Interviewer: The target is the lipoyl-binding domain of the glycine cleavage system H protein from Neisseria meningitidis serogroup B.

Its sequence: TITVGITHHAQELLGDIVFVELPEVGANLAAEEQAGVVESVKAASDVYAPIAGEVVAVNEDLPSAPETANSDPYGAGWFFKLK

The starting design, a 76-residue minibinder: IFPDPDNEYDAAWYQYEDNGESYDIFLERLSDDLVELVIETEDGDIYRFIFDLEEDGMSPSDVLELAIEIIEELQN

Modelled complex:
């Protein structure tokens, strides 16, 4: 199982994150396929699947509190999980 | 965000979990062709590698798959 998120560096480049779009649980993604979107006050960026896999979980708290990706990117700010 | 073929300077974080053990994997693009792979174990050990995607003929996903193989060697 692989958890996908962004780094402290990525969140600094993006700025204040205001919107995230996450994949659907059960979706099968190819490597480098678009999995979602992160939108900040400065920019929007696509989030890609790093390897082929099935989405087994998404962070359902993140869309309602997207700033978590800025404040705790390696913890509560995770995006989705692939197996 | 990684892997983005059009982004010259990009970074991503992944956490690989297997058999109750957890590993942090960081991929960071250092330049047009160079990617740094960092693997951090729960014990705080850090393994660092640099790959040339163009010269090695690798995609960013190939680097992550290699990171998983390295982790499996560490578990044994």
């Amino acid at each position: 199982t692989i958890t996908v998120g962004i780094t402290h560096h990525a969140q600094e480049l993006l700025g204040d994150i205001v919107f995230v779009e996450l994949p659907e649980v059960g979706a099968n993604l190819a490597a480098e396929e678009q999995a979602g979107v992160v939108e900040s006050v400065k920019a929007a960026s696509d989030v890609y699947a790093p390897i082929a896999g099935e989405v087994v979980a998404v962070n359902e708290d993140l869309p309602s509190a997207p700033e978590t990706a800025n404040s705790d990117p390696y913890g509560a700010g995770w995006f989705f999980k692939l197996k | 965000i990684f892997p983005d073929p059009d982004n010259e300077y990009d970074a991503a974080w992944y956490q690989y979990e297997d058999n109750g053990e957890s590993y942090d994997i960081f991929l960071e693009r250092l330049s047009d062709d160079l990617v740094e792979l960092v693997i951090e174990t729960e014990d705080g050990d850090i393994y660092r590698f640099i790959f040339d995607l163009e010269e090695d003929g690798m995609s960013p996903s190939d680097v992550l798959e290699l990171a998983i193989e390295i982790i499996e060697e560490l578990q044994n």

Where is the site?

Designer: Along an exposed target strand, where Thr1, Thr3 and Gly5 form backbone hydrogen bonds with binder Glu17, Gln15 and Trp13. Nearby, the binder's helix meets target Pro50 and Ile51, and its opening loop reaches target Ile6, Ser45 and Tyr48. Every structure and change in binding here is predicted, not measured.

Interviewer: What does Ile1Leu/Gln15Glu/Leu34Ile do to the binder?

Designer: Predicted binding is essentially unchanged, so the starting design remains the incumbent, our best so far. Leu1 adds contact with target Val47 and a backbone bond to Asp46, but binder Asp4 approaches that same aspartate, and repulsion may offset any benefit.

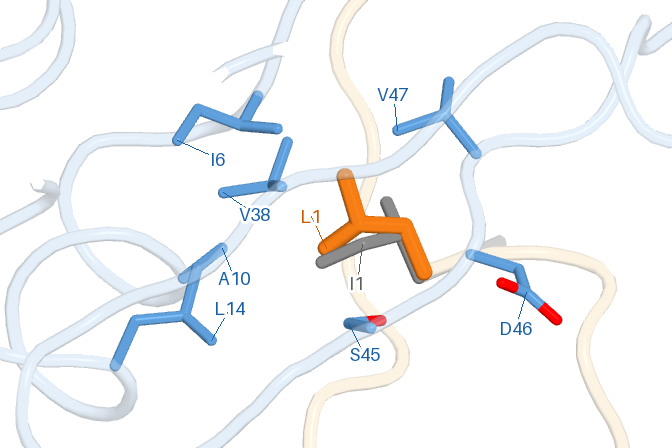
Ile1Leu, with the old side chain gray, the new one orange, and target residues including Ile6, Asp46 and Val47 blue. The close-ups each come from a single predicted structure, whose polar contacts are dashed; a bond that most other predictions lack is treated as absent in the text.

Interviewer: And Ala11Asn/Gln15Ile, in the pairing strand?

Designer: A predicted loss. Asn11 reaches target His9 and Ile15 keeps its backbone bond, but binder Ile1 leaves target Ile6 and Ser45. The opening loop's new contacts apparently don't compensate.

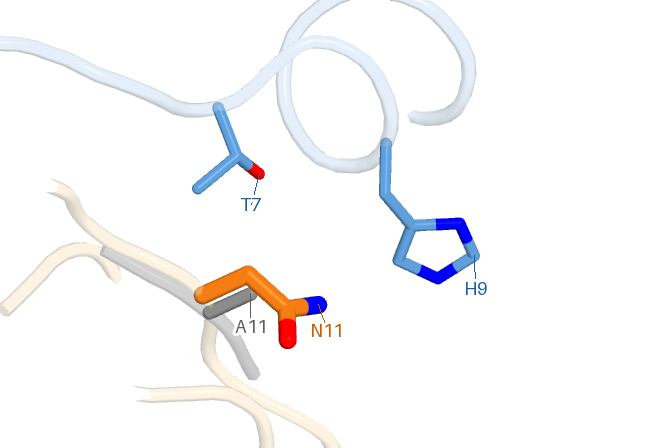
Ala11Asn beside target Thr7 and His9.

Interviewer: What about Pro3Val/Tyr16Ser/Glu17Asn/Phe26Tyr?

Designer: The modelled interaction gets much weaker. The original residues touch target Glu32, Tyr48, Ile2, Thr1 and Tyr74. This mutant cannot be placed reliably, so which contacts fail is unclear.

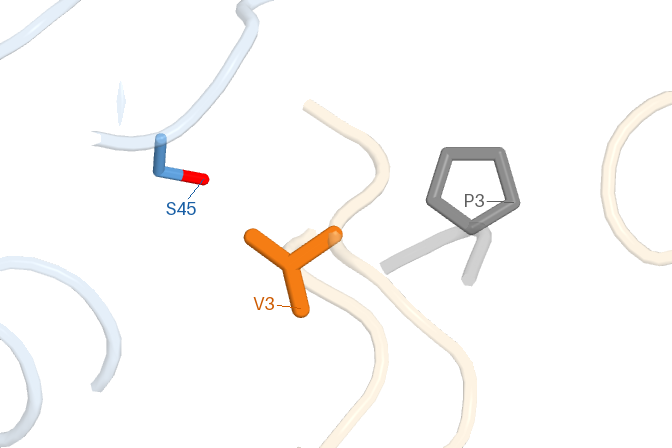
Pro3Val near target Ser45, with the old binder overlaid on the new pose.

Interviewer: And Trp13Tyr/Gln15Glu/Glu72Asp?

Designer: That gives a predicted loss. Binder Trp13 spreads across target Thr3, Val4, Gly5, Thr7, Tyr74 and Trp78. Tyrosine keeps the backbone bond, but its smaller ring covers only Thr7 and Tyr74, a likely cost here.

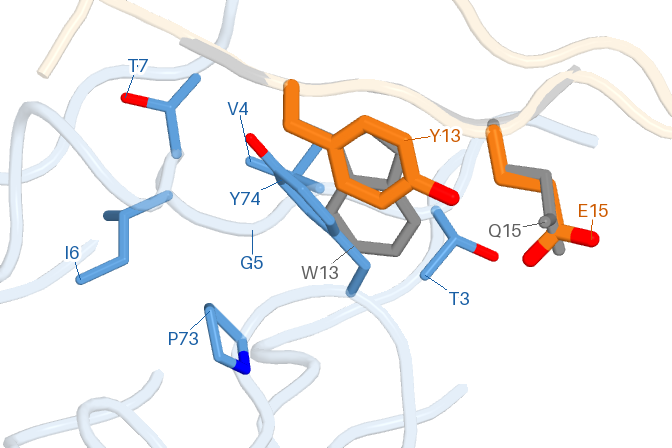
Trp13Tyr/Gln15Glu with target Thr3, Gly5, Thr7 and Tyr74.

Interviewer: How does Gln15Leu/Tyr16Ile/Ser61Tyr fare?

Designer: It brings a large predicted loss, with an uncertain arrangement. Ser61, in the binder's helix, only grazes target Glu32 and its surroundings. Tyrosine might fit awkwardly there, but removing binder Tyr16 from target Ile2 could equally matter.

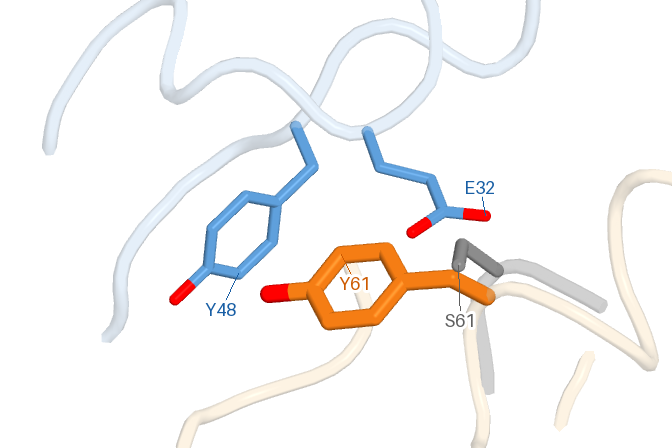
Ser61Tyr near target Glu32 and Tyr48, with the old binder overlaid on the new pose.

Interviewer: And Ile1Asn/Ser61His?

Designer: Predicted binding weakens, and the binder's placement is uncertain. Polar asparagine plausibly suits target Ile6 less than a hydrophobic residue does, though its effect cannot be separated from the histidine's.

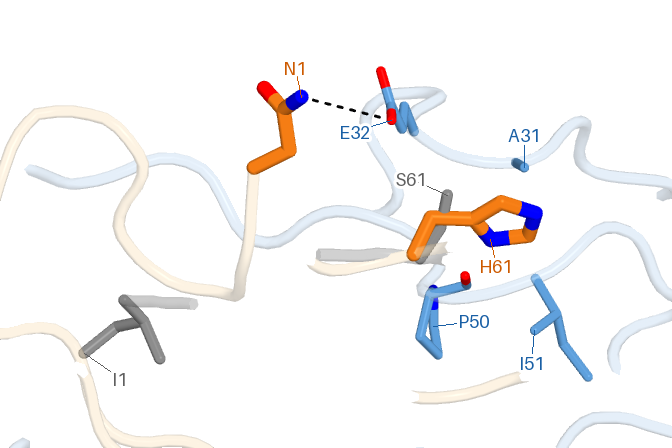
Ile1Asn/Ser61His with target Glu32, Pro50 and Ile51, the old binder overlaid on the new pose.

Interviewer: What happens with Ile1Leu/Pro3Gly/Leu64Phe?

Designer: A slight predicted gain makes this the incumbent. From the helix, Phe64 keeps target Pro50 and Ile51 and also reaches Ile2, perhaps covering that hydrophobic patch better. Gly3 gives up proline's contacts, while binder Ser59 and Pro60 engage target Glu32. Leu1 again bonds to target Asp46's backbone. No substitution earns the credit alone.

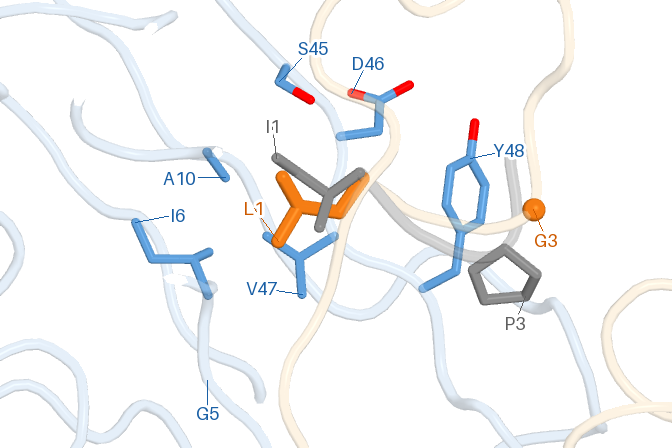
Ile1Leu/Pro3Gly with target Ile6, Ser45, Asp46 and Tyr48.

Interviewer: And Tyr9His/Trp13Tyr?

Designer: The modelled interaction gets weaker. In the binder's loop, His9 retains target Leu13 but loses Leu14 and Ala43. Tyr13 touches target Ile6 but gives up Thr3, Val4 and Trp78. Both smaller rings probably bury less surface.

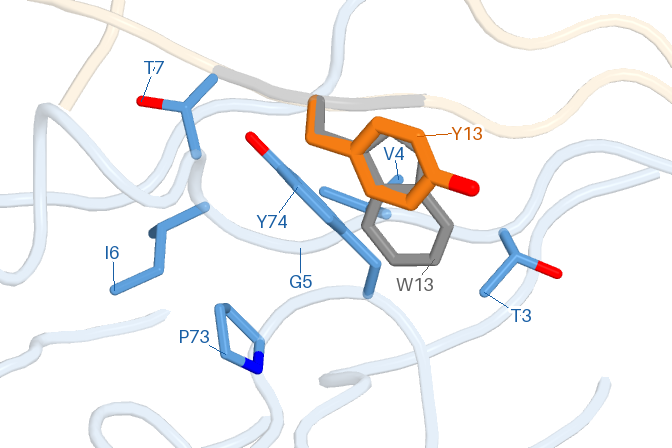
Trp13Tyr beside target Thr3 through Thr7 and Tyr74.

Interviewer: What about Tyr9His/Trp13Phe/Gln15Glu/Glu55Lys?

Designer: Another predicted loss. Binder His9 finds hydrogen bonds to target Ser45 and Asp46, but Phe13's ring rests only against target Tyr74, and binder Ser59 and Pro60 release target Glu32. The new bonds seem insufficient to cover those losses.

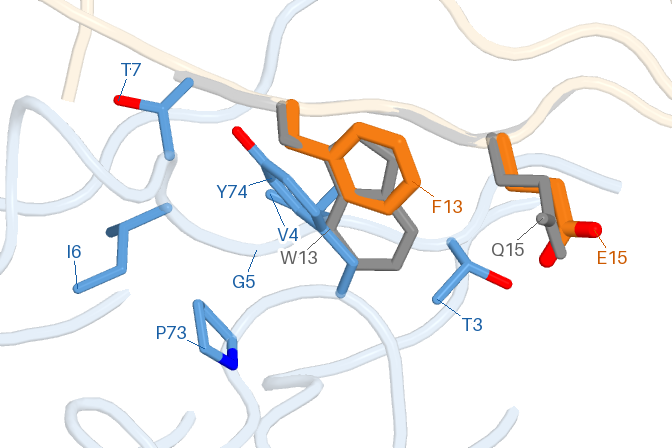
Trp13Phe/Gln15Glu with target Thr3, Gly5 and Tyr74.

Interviewer: How does Asp6Asn/Gln15Glu/Gly57Asn compare?

Designer: About level in predicted binding, so the incumbent stays. Neither loop position holds the target, and Glu15 preserves the backbone bond to target Thr3. Binder Trp13 loses target Thr7, and Ser59 its bond to target Glu32, without evident cost.

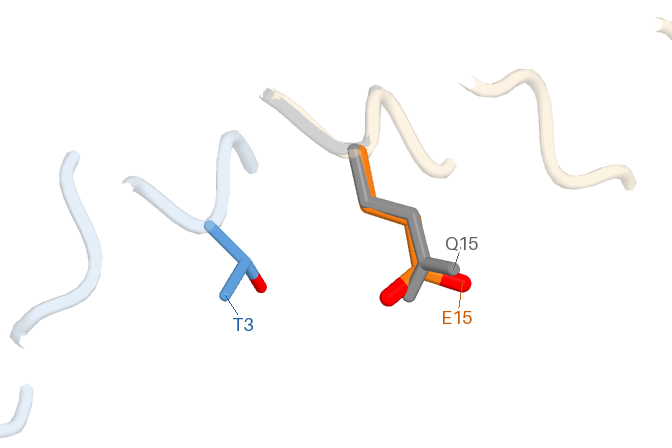
Gln15Glu opposite target Thr3.

Interviewer: And Ala11Gly/Trp13Tyr?

Designer: The modelled interaction gets stronger, and this mutant becomes the incumbent. Where alanine merely touches target Thr7, Gly11 forms a backbone hydrogen bond, extending the strand pairing. Tyr13 lies against target Ile6, Thr7 and Tyr74, and binder Glu28 also bonds to that threonine. Since the earlier Tyr13 mutants lose ground, glycine's flexibility may allow an arrangement that accommodates the smaller ring.

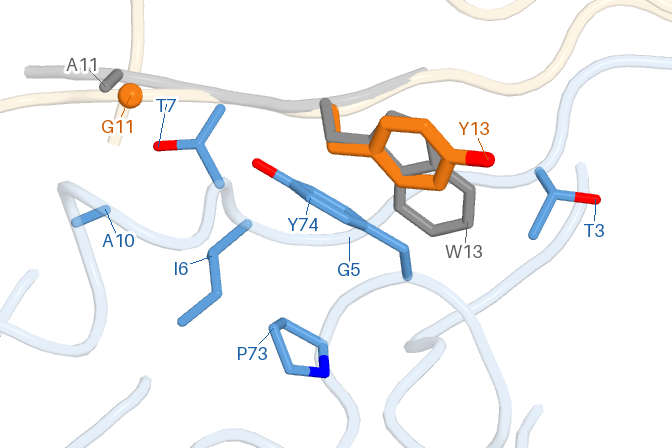
Ala11Gly/Trp13Tyr with target Gly5, Ile6, Thr7 and Tyr74.

Interviewer: What does Pro60Asn/Ser61Trp/Phe64Val do in the helix?

Designer: Predicted binding hardly moves, and the incumbent stands. Trp61 trades serine's hydrogen bonds to target Glu32 for contact with Tyr48, Asn60 disengages, and Val64 keeps only target Pro50. The added aromatic surface may balance those losses.

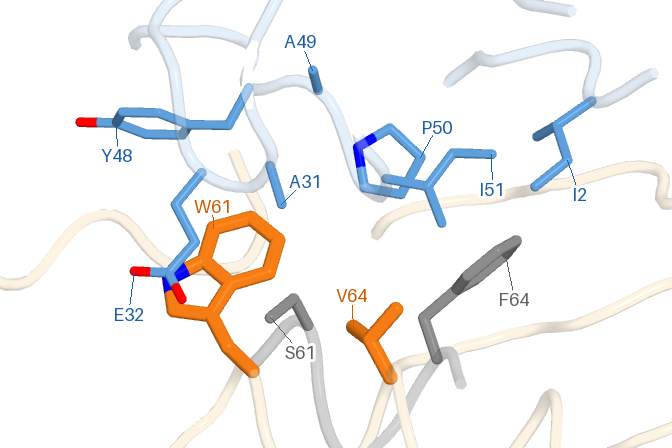
Ser61Trp/Phe64Val with target Ile2, Glu32, Tyr48 and Pro50.

Interviewer: And Pro5Lys/Gln15Glu/Ser22Thr/Ile68Leu?

Designer: A slight predicted gain, carried forward as the incumbent. Leu68, in the helix, brushes target Ile51, Glu15 keeps its backbone bond, and Lys5 and Thr22 make no lasting contact. That offers little explanation.

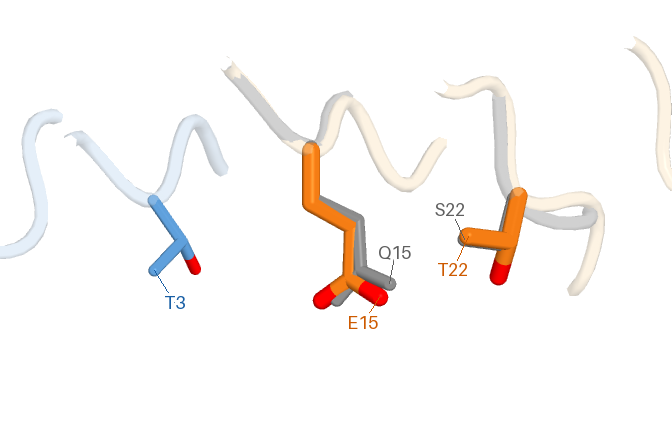
Gln15Glu/Ser22Thr with target Thr3.

Interviewer: What about Tyr9Gly/Glu21Leu/Glu54Lys?

Designer: No appreciable predicted change, so it isn't kept. Binder Tyr9 has no stable contact in the incumbent, and glycine only skims the target helix at Ala10, Leu13 and Leu14. The other two positions don't engage the target.

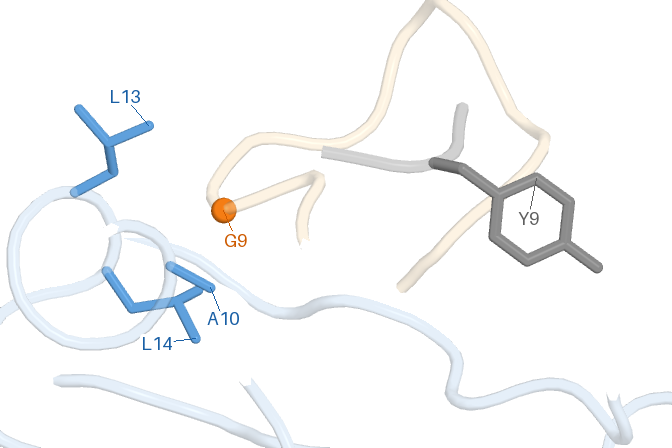
Tyr9Gly near target Ala10, Leu13 and Leu14, with the old binder overlaid on the new pose.

Interviewer: And Asp6Asn/Tyr9Gly/Asn76Gln?

Designer: The modelled interaction strengthens, giving a new incumbent. Gly9 skims the same helix, while Asn6 and Gln76 form no persistent contacts, so the interface doesn't explain it. Tyr9Gly and Asp6Asn each also appear in a neutral mutant, suggesting that context matters.

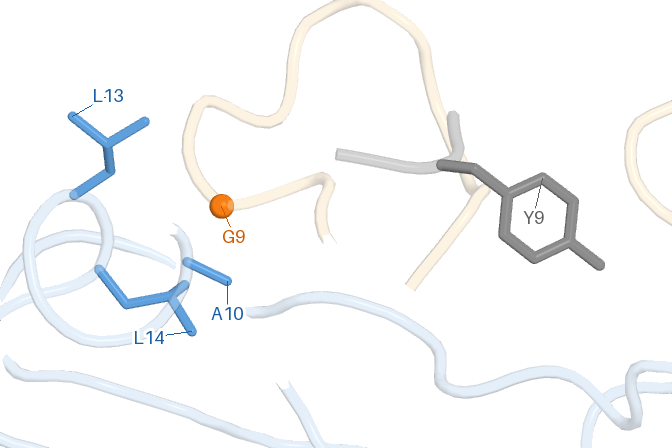
Tyr9Gly beside target Ala10, Leu13 and Leu14, with the old binder overlaid on the new pose.

Interviewer: How does Glu54Lys/Gly57Asn fare?

Designer: Predicted binding holds steady, and so does the incumbent. That fits loop positions lacking sustained target contact before or after.

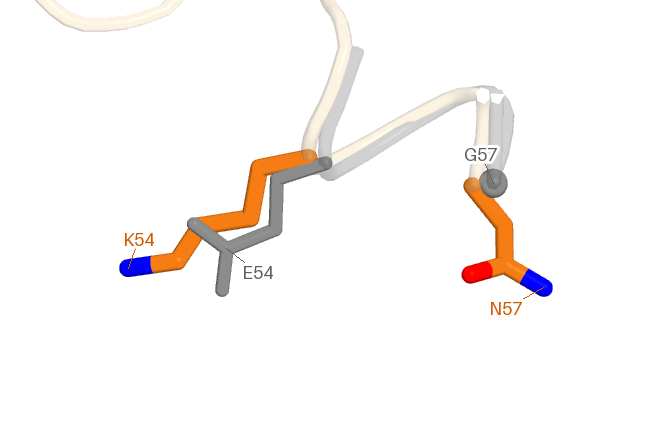
Glu54Lys/Gly57Asn, with no target residue close enough to draw.

Interviewer: And Ala12Leu/Glu15His?

Designer: A predicted loss. Leu12 adds only glancing contact with target Val47 and Tyr48, and His15 keeps the backbone bond. Meanwhile binder Tyr13, Ser61 and Glu65 lose contacts with target Ile6, Pro50 and Ile51, respectively. Extra bulk in the strand may shift the binder.

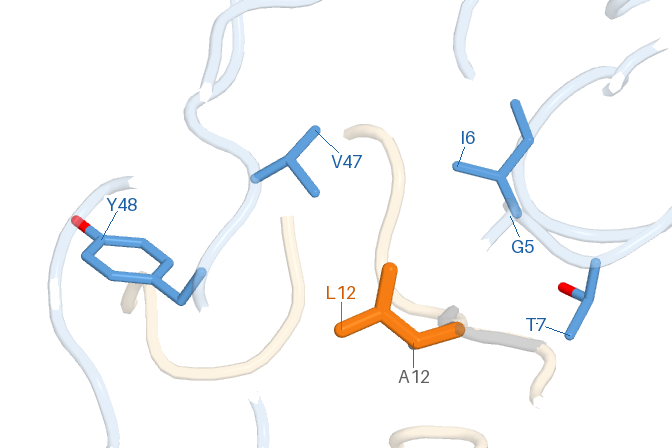
Ala12Leu with target Ile6, Val47 and Tyr48.

Interviewer: Which design is best overall?

Designer: The incumbent that adds Asp6Asn/Tyr9Gly/Asn76Gln to Ile1Leu/Pro3Gly/Leu64Phe, Ala11Gly/Trp13Tyr and Pro5Lys/Gln15Glu/Ser22Thr/Ile68Leu. It shows a large predicted gain over the start, with a confidently modelled interface.

Its sequence: LFGDKNNEGDGAYYEYEDNGETYDIFLERLSDDLVELVIETEDGDIYRFIFDLEEDGMSPSDVFELALEIIEELQQ

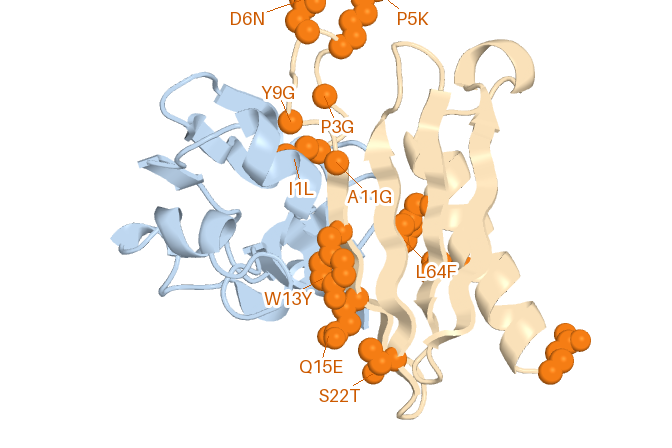
The final complex, with the target pale blue, the binder pale orange, and side chains differing from the start as orange spheres.

Interviewer: What does this target want from a binder?

Designer: The predictions favor extended backbone pairing, with binder Gly11, Tyr13, Glu15 and Glu17 opposite target Thr7, Gly5, Thr3 and Thr1. Around it they favor aromatic and hydrophobic cover: binder Tyr13 and Phe26 against target Tyr74, Tyr14 and Phe64 over target Ile2 and Pro50, and Leu1 against target Ile6 and Val47. Polar side chains complete the interface, with binder Glu28 bonding to target Thr7, Ser59 and Ser61 to target Glu32, and Glu8 forming a salt bridge with target Lys42.

They argue against shrinking binder Trp13 without glycine at 11. More tentatively, since the substitutions come in groups, they disfavor a polar residue at 1, bulk at 12 and replacing Tyr16.